Researcher: The target is 8-oxo-dGTP diphosphatase from Actinomycetes. Its site combines largely nonpolar strands with surrounding loops and helices.

Target sequence: MMLTVAAAVVLREGRLLVVSKQAAPDVFYLPGGKLEPGETHEQAMRREVHEELGVVVREAEHFLDVEAPAAIERVPMSLTVFLAEIDGEPARQAELAALDWVADATRPGLGPAIRDHVIPALVDAGLLAGSS

Starting 69-residue minibinder: QNLPFSKEDFEEFKKAFEEIREEEGADAAEIFLEQFFILLLSDDDIDDEEDQEILKELMELIEEYGGFQ

Computed backbone of the complex, before any changes:
């Protein structure tokens, strides 16, 4: 079994887009999803953004990978995160319950990868101000 | 529409989760659990009884160990 997920950082006016699904509406994560057979990580991210948000990714750049250190021993796992520039306004589609724009890691329900890795990396890169 | 993995794959996942938690610590285990959760949610049509039971067990793990506030 391979657990490979590709996700998008979409930034607007100093805020990061996060989403939740109807199956678990209080849990927020980056738009994205699993790779389908034959897809690259970027292709999966672009497809999921279009399916979930109804927008097209104009430009994408690899930003970071979040990996579980023991995945090699049991189950290969990775989250690949891209900086994504989109055309238009994202809107809920598919099974999304909510969209939110967050300026920092204080929102209840943010996943650990966003809270502890993605947002700190965005702050370090000067792309979010962060809380202070 | 079914989960992208079998019940046997989920049992392997749970075993790996416990081992990661013990060997690498809670932070690594939270990331591992979160990624499996996101993979599950990539399948928008979870209506099989087996898949719903897996989702329920996964939500229990997330509540106890997931690091979500």
């Amino acid at each position: 079994m391979m657990l490979t997920v590709a996700a998008a950082v979409v930034l607007r006016e100093g805020r990061l887009l996060v989403v939740s699904k109807q199956a678990a509406p209080d849990v927020f994560y980056l738009p994205g999803g699993k790779l389908e057979p034959g897809e690259t990580h970027e292709q999966a991210m672009r497809r999921e953004v279009h399916e979930e948000l109804g927008v097209v990714v104009r430009e994408a750049e690899h930003f970071l990978d979040v990996e579980a250190p023991a995945a090699i021993e049991r189950v290969p796992m990775s989250l690949t995160v891209f900086l994504a520039e989109i055309d238009g306004e994202p809107a809920r589609q598919a099974e999304l319950a909510a969209l939110d724009w967050v300026a920092d890691a204080t929102r209840p329900g943010l996943g650990p990868a966003i809270r502890d890795h993605v947002i700190p990396a965005l702050v370090d890169a000067g792309l979010l101000a962060g809380s202070s | 529409q079914n989960l992208p993995f079998s019940k046997e794959d989920f049992e392997e996942f749970k075993k790996a989760f416990e081992e990661i938690r013990e060997e690498e610590g809670a932070d690594a285990a939270e990331i591992f659990l979160e990624q499996f959760f996101i993979l599950l949610l990539s399948d928008d049509d979870i209506d099989d009884e087996e898949d719903q039971e897996i989702l329920k067990e996964l939500m229990e793990l997330i509540e106890e160990y997931g690091g979500f506030q």

Modeller: All the structures and binding outcomes here are predicted rather than measured.

Researcher: Round one puts serine in place of the binder's Pro4, which grazes target Lys34, and isoleucine in place of Gln35, on helix 2 against target Met77 and Leu79. True or false: this would favor binding.

Modeller: True, as predicted, and this becomes the current lead. Ser4 has no lasting contact, while Ile35 meets target Met77 and Ser78. A nonpolar side chain plausibly suits that strand, though neither substitution is isolated.

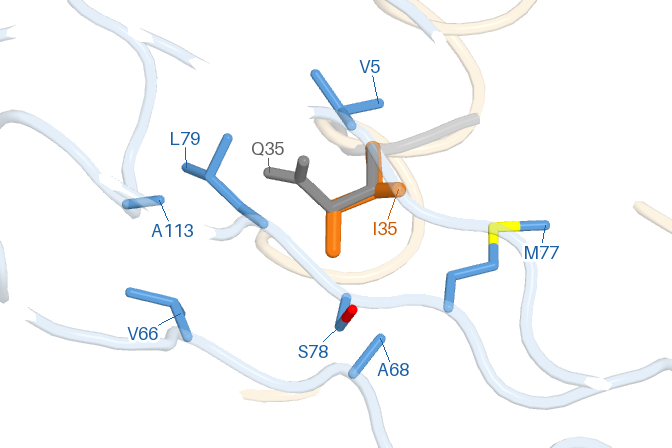
Isoleucine (orange) in place of Gln35 (gray), with target residues including Met77, Ser78 and Leu79 (blue). Dashes in these pictures mark polar contacts in a single prediction; only those that persist from model to model count as bonds in the text.

Researcher: On helix 2, Leu39 touches target Leu3, Val5, Lys34 and Met77. Is binding stronger or weaker with alanine in its place?

Modeller: Predicted stronger, so it is kept. Ala39 retains only Lys34, while binder Phe5 and Asp9 gain target Met1. Less bulk may let the binder settle differently.

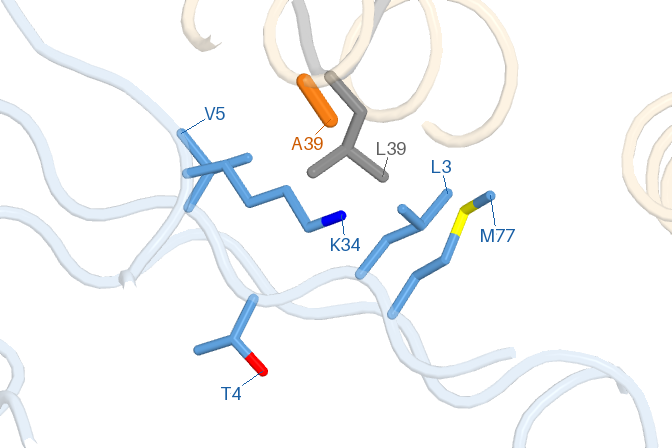
Alanine in place of Leu39, near target Leu3, Val5 and Lys34.

Researcher: Tyrosine goes in place of Glu12, Lys15, Glu34 and Ile38. The first two have little or no contact; Glu34 hydrogen-bonds to target Ala113's backbone, and Ile38 touches target Val5 and Tyr29. Can this out-bind the current lead?

Modeller: No, it is predicted to fall short. Tyr12, Tyr34 and Tyr38 add contacts, but the Ala113 bond disappears. That loss, or crowding along helix 2, may be responsible.

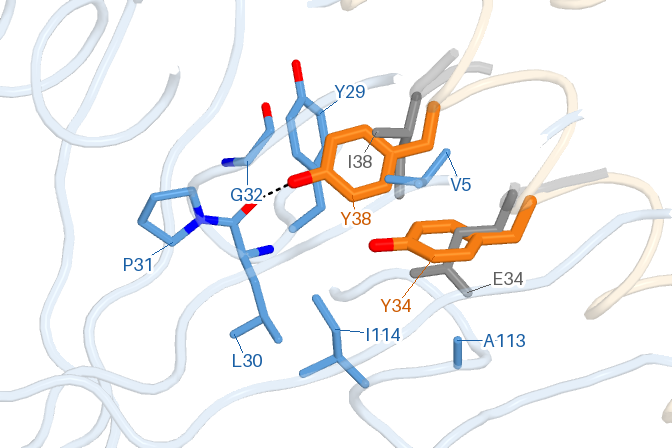
Tyrosines in place of Ile38 and Glu34, near target Tyr29, Gly32 and Ala113.

Researcher: Is binding worse with serine in place of Glu30, which touches target Pro112, and methionine in place of Ile38, beside target Val5 and Tyr29?

Modeller: No, it is modelled as about the same, and the lead stands. Ser30 keeps Pro112, and Met38 adds target Leu79 without evident net benefit.

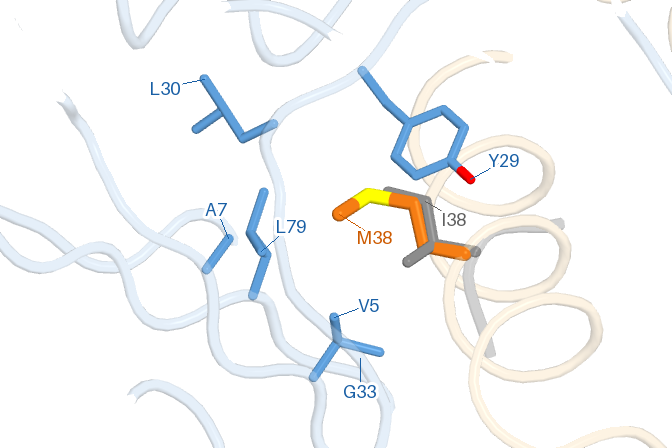
Methionine in place of Ile38, near target Val5, Tyr29 and Leu79.

Researcher: Is glutamate in place of Asp27, a helix 2 residue without steady target contact, predicted to strengthen or weaken binding?

Modeller: Neither, so Asp27 stays. Glu27 also finds no partner, which probably explains the tie.

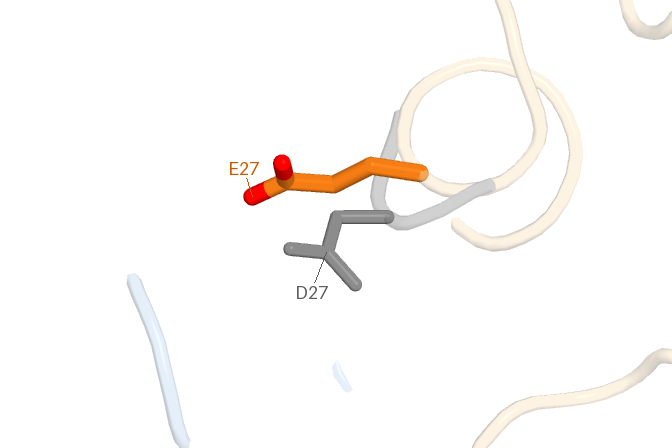
Glutamate in place of Asp27, with no target residue close enough to draw.

Researcher: Now take isoleucine in place of Phe5, glycine in place of Ala29, methionine in place of Ile38 and arginine in place of Asp51. Loop residue Phe5 touches target Met1 and Leu3, Ile38 touches target Val5 and Tyr29, and the others lack partners. Might binding be poorer?

Modeller: No, better binding is expected, and all four carry forward. Ile5 meets target Leu3 and Lys34, Met38 again adds Leu79, and Gly29 and Arg51 remain unengaged. Nonpolar packing may improve, but methionine's earlier tie cautions against crediting it alone.

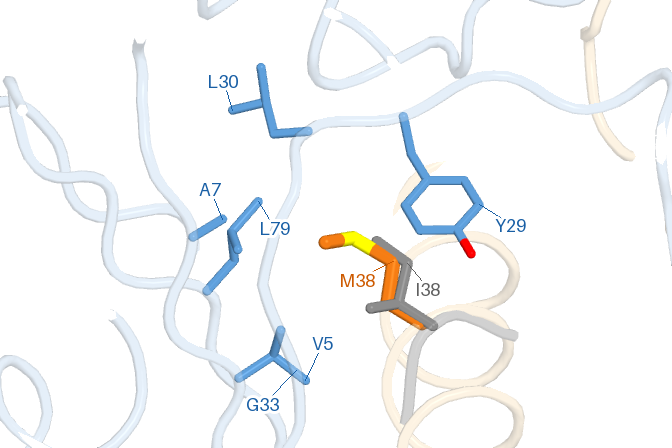
Methionine in place of Ile38, beside target Val5, Ala7, Tyr29 and Leu79.

Researcher: Met38 lies against target Val5, Tyr29 and Leu79, and binder Ser42 hydrogen-bonds to target Lys34's backbone. True or false: tyrosine in place of Met38 with proline in place of Ser42 would favor binding.

Modeller: False; predicted binding suffers. Tyr38 adds a bond to target Leu30's backbone, but Pro42 loses the Lys34 bond. Proline cannot donate hydrogen bonds and may distort the helix end; the ring could also fit poorly.

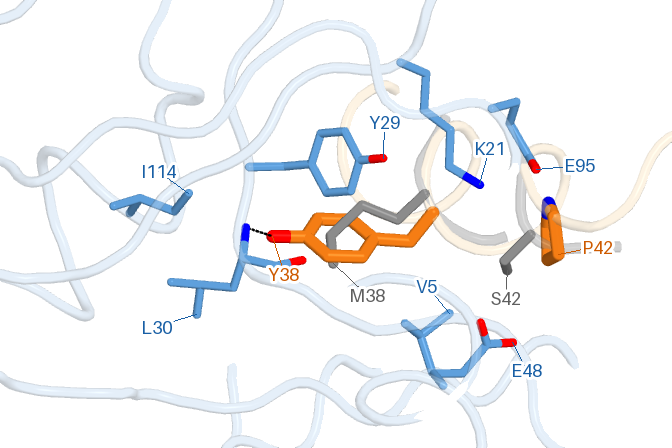
Tyrosine in place of Met38 and proline in place of Ser42, near target Lys21, Tyr29 and Leu30.

Researcher: On helix 3, Met59 rests on target Ala24. Is binding stronger or weaker with glutamate in its place?

Modeller: Weaker, by prediction. Glu59 only skims target Ala23 and Ala24, whose methyl groups probably offer a charge little compensation for shedding water.

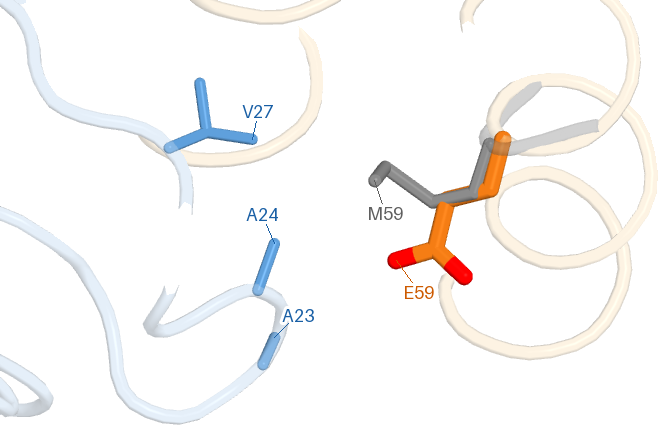
Glutamate in place of Met59, near target Ala23, Ala24 and Val27.

Researcher: Consider methionine in place of Leu33, glutamine in place of Ile35, isoleucine in place of Met38 and serine in place of Asp43. Leu33 has no partner, Ile35 and Met38 share target Leu79, and loop residue Asp43 salt-bridges target Lys34. Can this out-bind the current lead?

Modeller: No, computed binding falls short. Met33 stays unengaged, Gln35 loses target Ser78, Ile38 loses Leu79, and Ser43 gives up the salt bridge. Any of these losses could matter.

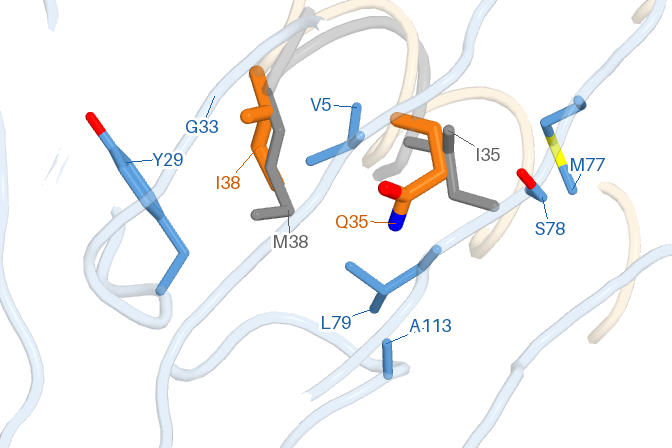
Glutamine in place of Ile35 and isoleucine in place of Met38, near target Tyr29, Met77 and Leu79.

Researcher: The binder's Leu3 bonds through its backbone to target Lys34, and Ile35 spans target Met77 to Leu79. Is binding worse with tyrosine in place of Leu3 and glutamine in place of Ile35?

Modeller: Yes, it is predicted to be worse. Tyr3 keeps its bond, while Gln35 bonds to target Val66's backbone but leaves Met77. Every comparison so far suggests isoleucine suits this spot better, although none isolates it.

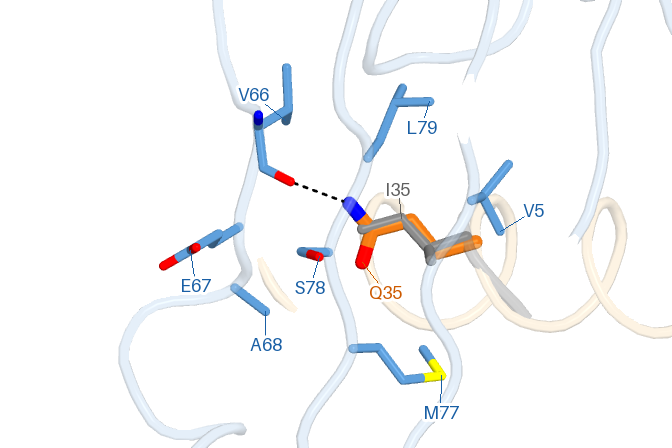
Glutamine in place of Ile35, near target Val66, Met77 and Leu79.

Researcher: In the opening loop, binder Asn2 contacts target Thr4 and Leu35, and Leu3 has that Lys34 bond. Are histidine in place of Asn2 and phenylalanine in place of Leu3 predicted to strengthen or weaken binding?

Modeller: Neither, and they are not kept. His2 disengages, while Phe3 keeps the bond and adds target Pro37. The effects may cancel.

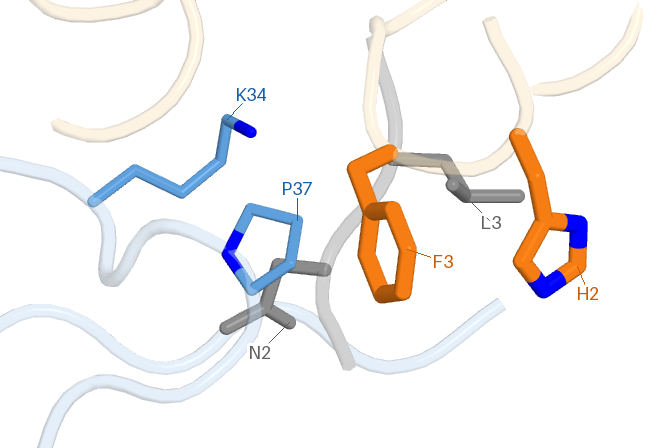
Histidine in place of Asn2 and phenylalanine in place of Leu3, near target Lys34 and Pro37, with the old binder overlaid on the new pose.

Researcher: Next come phenylalanine in place of Gln1, histidine in place of Asn2, methionine in place of Phe13 and aspartate in place of Glu34. Their respective target partners are Pro37 (faintly), Thr4 and Leu35, Met77, and Gly111 to Ala113. Might binding be poorer?

Modeller: Yes, poorer binding is expected. Phe1 settles on Pro37 and Asp34 preserves glutamate's contacts, but His2 and Met13 disengage. Losing helix 1's ring against Met77 is one possible cause.

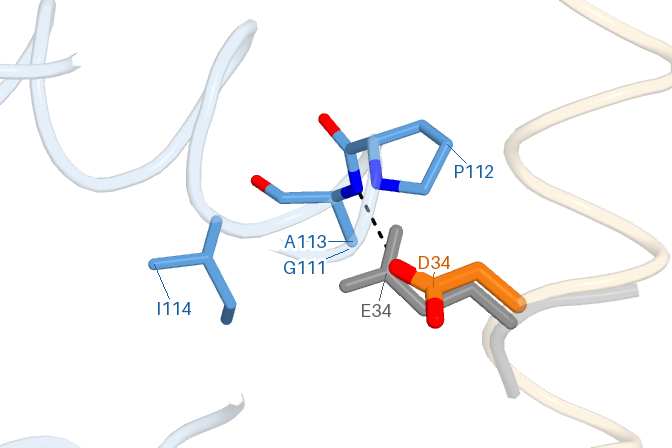
Aspartate in place of Glu34, near target Gly111, Pro112 and Ala113.

Researcher: Binder Asp27 has no partner, and Phe37, on helix 2, touches target Ala24, Val27 and Tyr29. True or false: glutamate in place of Asp27 with leucine in place of Phe37 would favor binding.

Modeller: True in the prediction, and both join the lead. Glu27 stays free and Leu37 merely brushes Val27 and Tyr29, but binder Leu41 gains Tyr29 and Glu30 salt-bridges target Arg115. Since Glu27 alone tied earlier, the smaller leucine is the likelier cause, perhaps by letting the helix reseat.

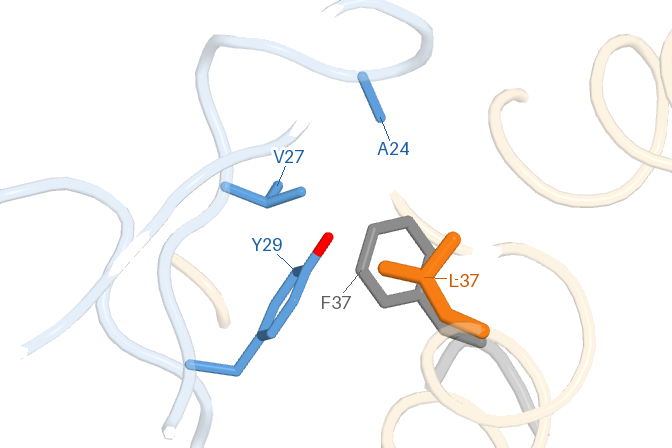
Leucine in place of Phe37, near target Ala24, Val27 and Tyr29.

Researcher: Is binding stronger or weaker with serine in place of that salt-bridging Glu30 and tyrosine in place of Phe32, which touches target Ala68, Ala71, Val75 and Met77?

Modeller: Neither; it is modelled on par, so the lead stands. Ser30 loses the bridge but also escapes the like charge of target Asp116, possibly an even trade. Tyr32 bonds to Val75's backbone.

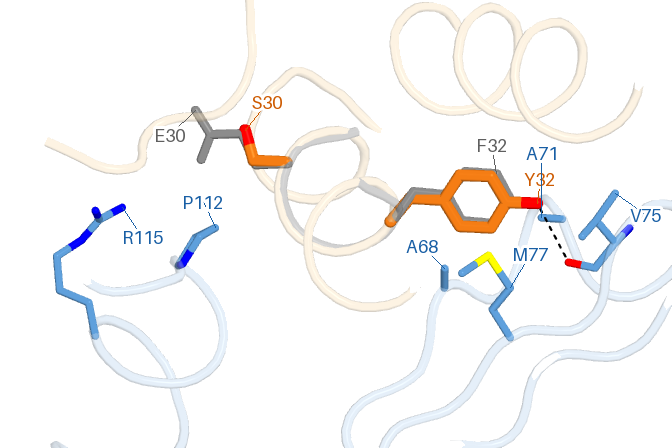
Tyrosine in place of Phe32 and serine in place of Glu30, near target Val75, Met77 and Arg115.

Researcher: Can tyrosine in place of Phe32 alone, in that same nonpolar patch, out-bind the current lead?

Modeller: No, the prediction is a tie, and Phe32 stays. The Val75 bond forms again, perhaps offset by lost packing against target Ala71 and Val75.

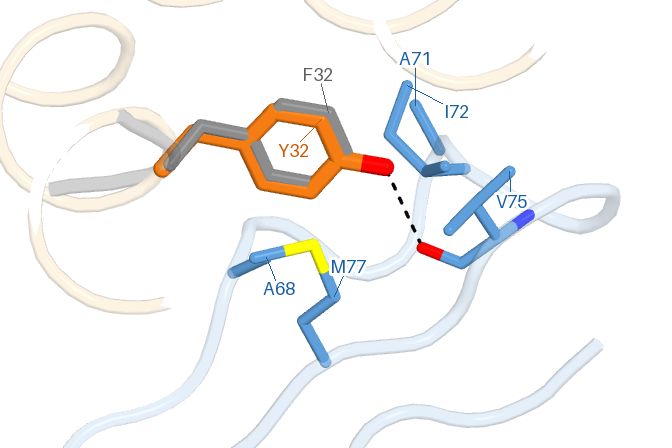
Tyrosine in place of Phe32, near target Ala68, Ala71, Val75 and Met77.

Researcher: Glu23, on helix 1, salt-bridges target Arg74, and Leu55, on helix 3, touches target Ala23. Is binding worse with tyrosine in place of Glu23 and methionine in place of Leu55?

Modeller: No, predicted binding is similar, and neither is adopted. Tyr23 disengages while Met55 keeps Ala23, suggesting that this bridge is dispensable.

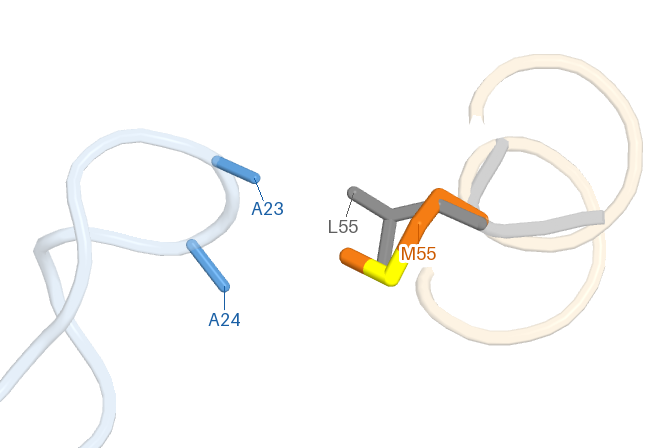
Methionine in place of Leu55, near target Ala23 and Ala24.

Researcher: Binder Met38 touches target Val5, Tyr29 and Leu79, while Phe68, in the tail, covers target Val27, Gly109, Gly111 and Pro112. Are phenylalanine in place of Met38 and glutamine in place of Phe68 predicted to strengthen or weaken binding?

Modeller: They are predicted to weaken it greatly. Phe38 adds target Ala7 and Leu30, but Gln68 abandons its patch and a backbone bond to Gly109. Losing that anchor, crowding at binder position 38, or both could explain it.

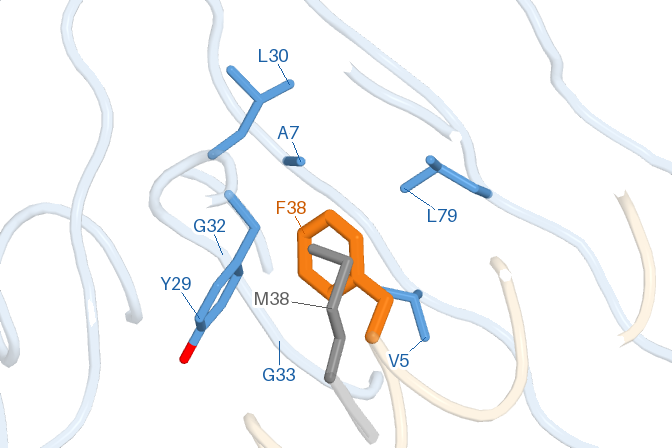
Phenylalanine in place of Met38, near target Val5, Ala7, Tyr29 and Leu30.

Researcher: Which design is best overall?

Modeller: The lead from round thirteen, carrying Ser4, Ile5, Glu27, Gly29, Ile35, Leu37, Met38, Ala39 and Arg51. It is predicted to bind far better than the start, with a confidently modelled interface.

Its sequence: QNLSISKEDFEEFKKAFEEIREEEGAEAGEIFLEIFLMALLSDDDIDDEERQEILKELMELIEEYGGFQ

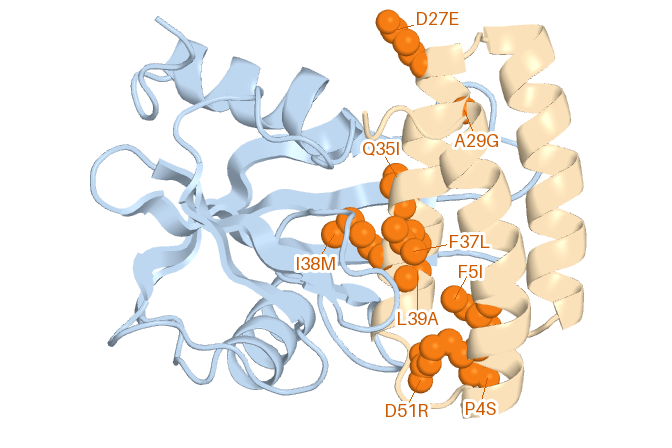
The final complex, with the target pale blue, the binder pale orange and substituted side chains as orange spheres.

Researcher: What does this target want from a binder?

Modeller: The predictions favor a mostly nonpolar helix 2: an aromatic ring at 32 and isoleucine at 35 around target Met77, flexible methionine at 38 against target Val5, Tyr29 and Leu79, little bulk at 39, and probably leucine over phenylalanine at 37. Binder Glu34 and Ser42 supply hydrogen bonds to the target's backbone, while Phe13, Met59 and Phe68 provide flanking nonpolar contacts.

They disfavor glutamate at binder position 59 and, judging only from combined substitutions, glutamine at 35 or 68, aromatic rings at 38 and proline at 42. Fit appears to matter more than added contacts, since several variants with extra packing or hydrogen bonds are predicted to bind no better.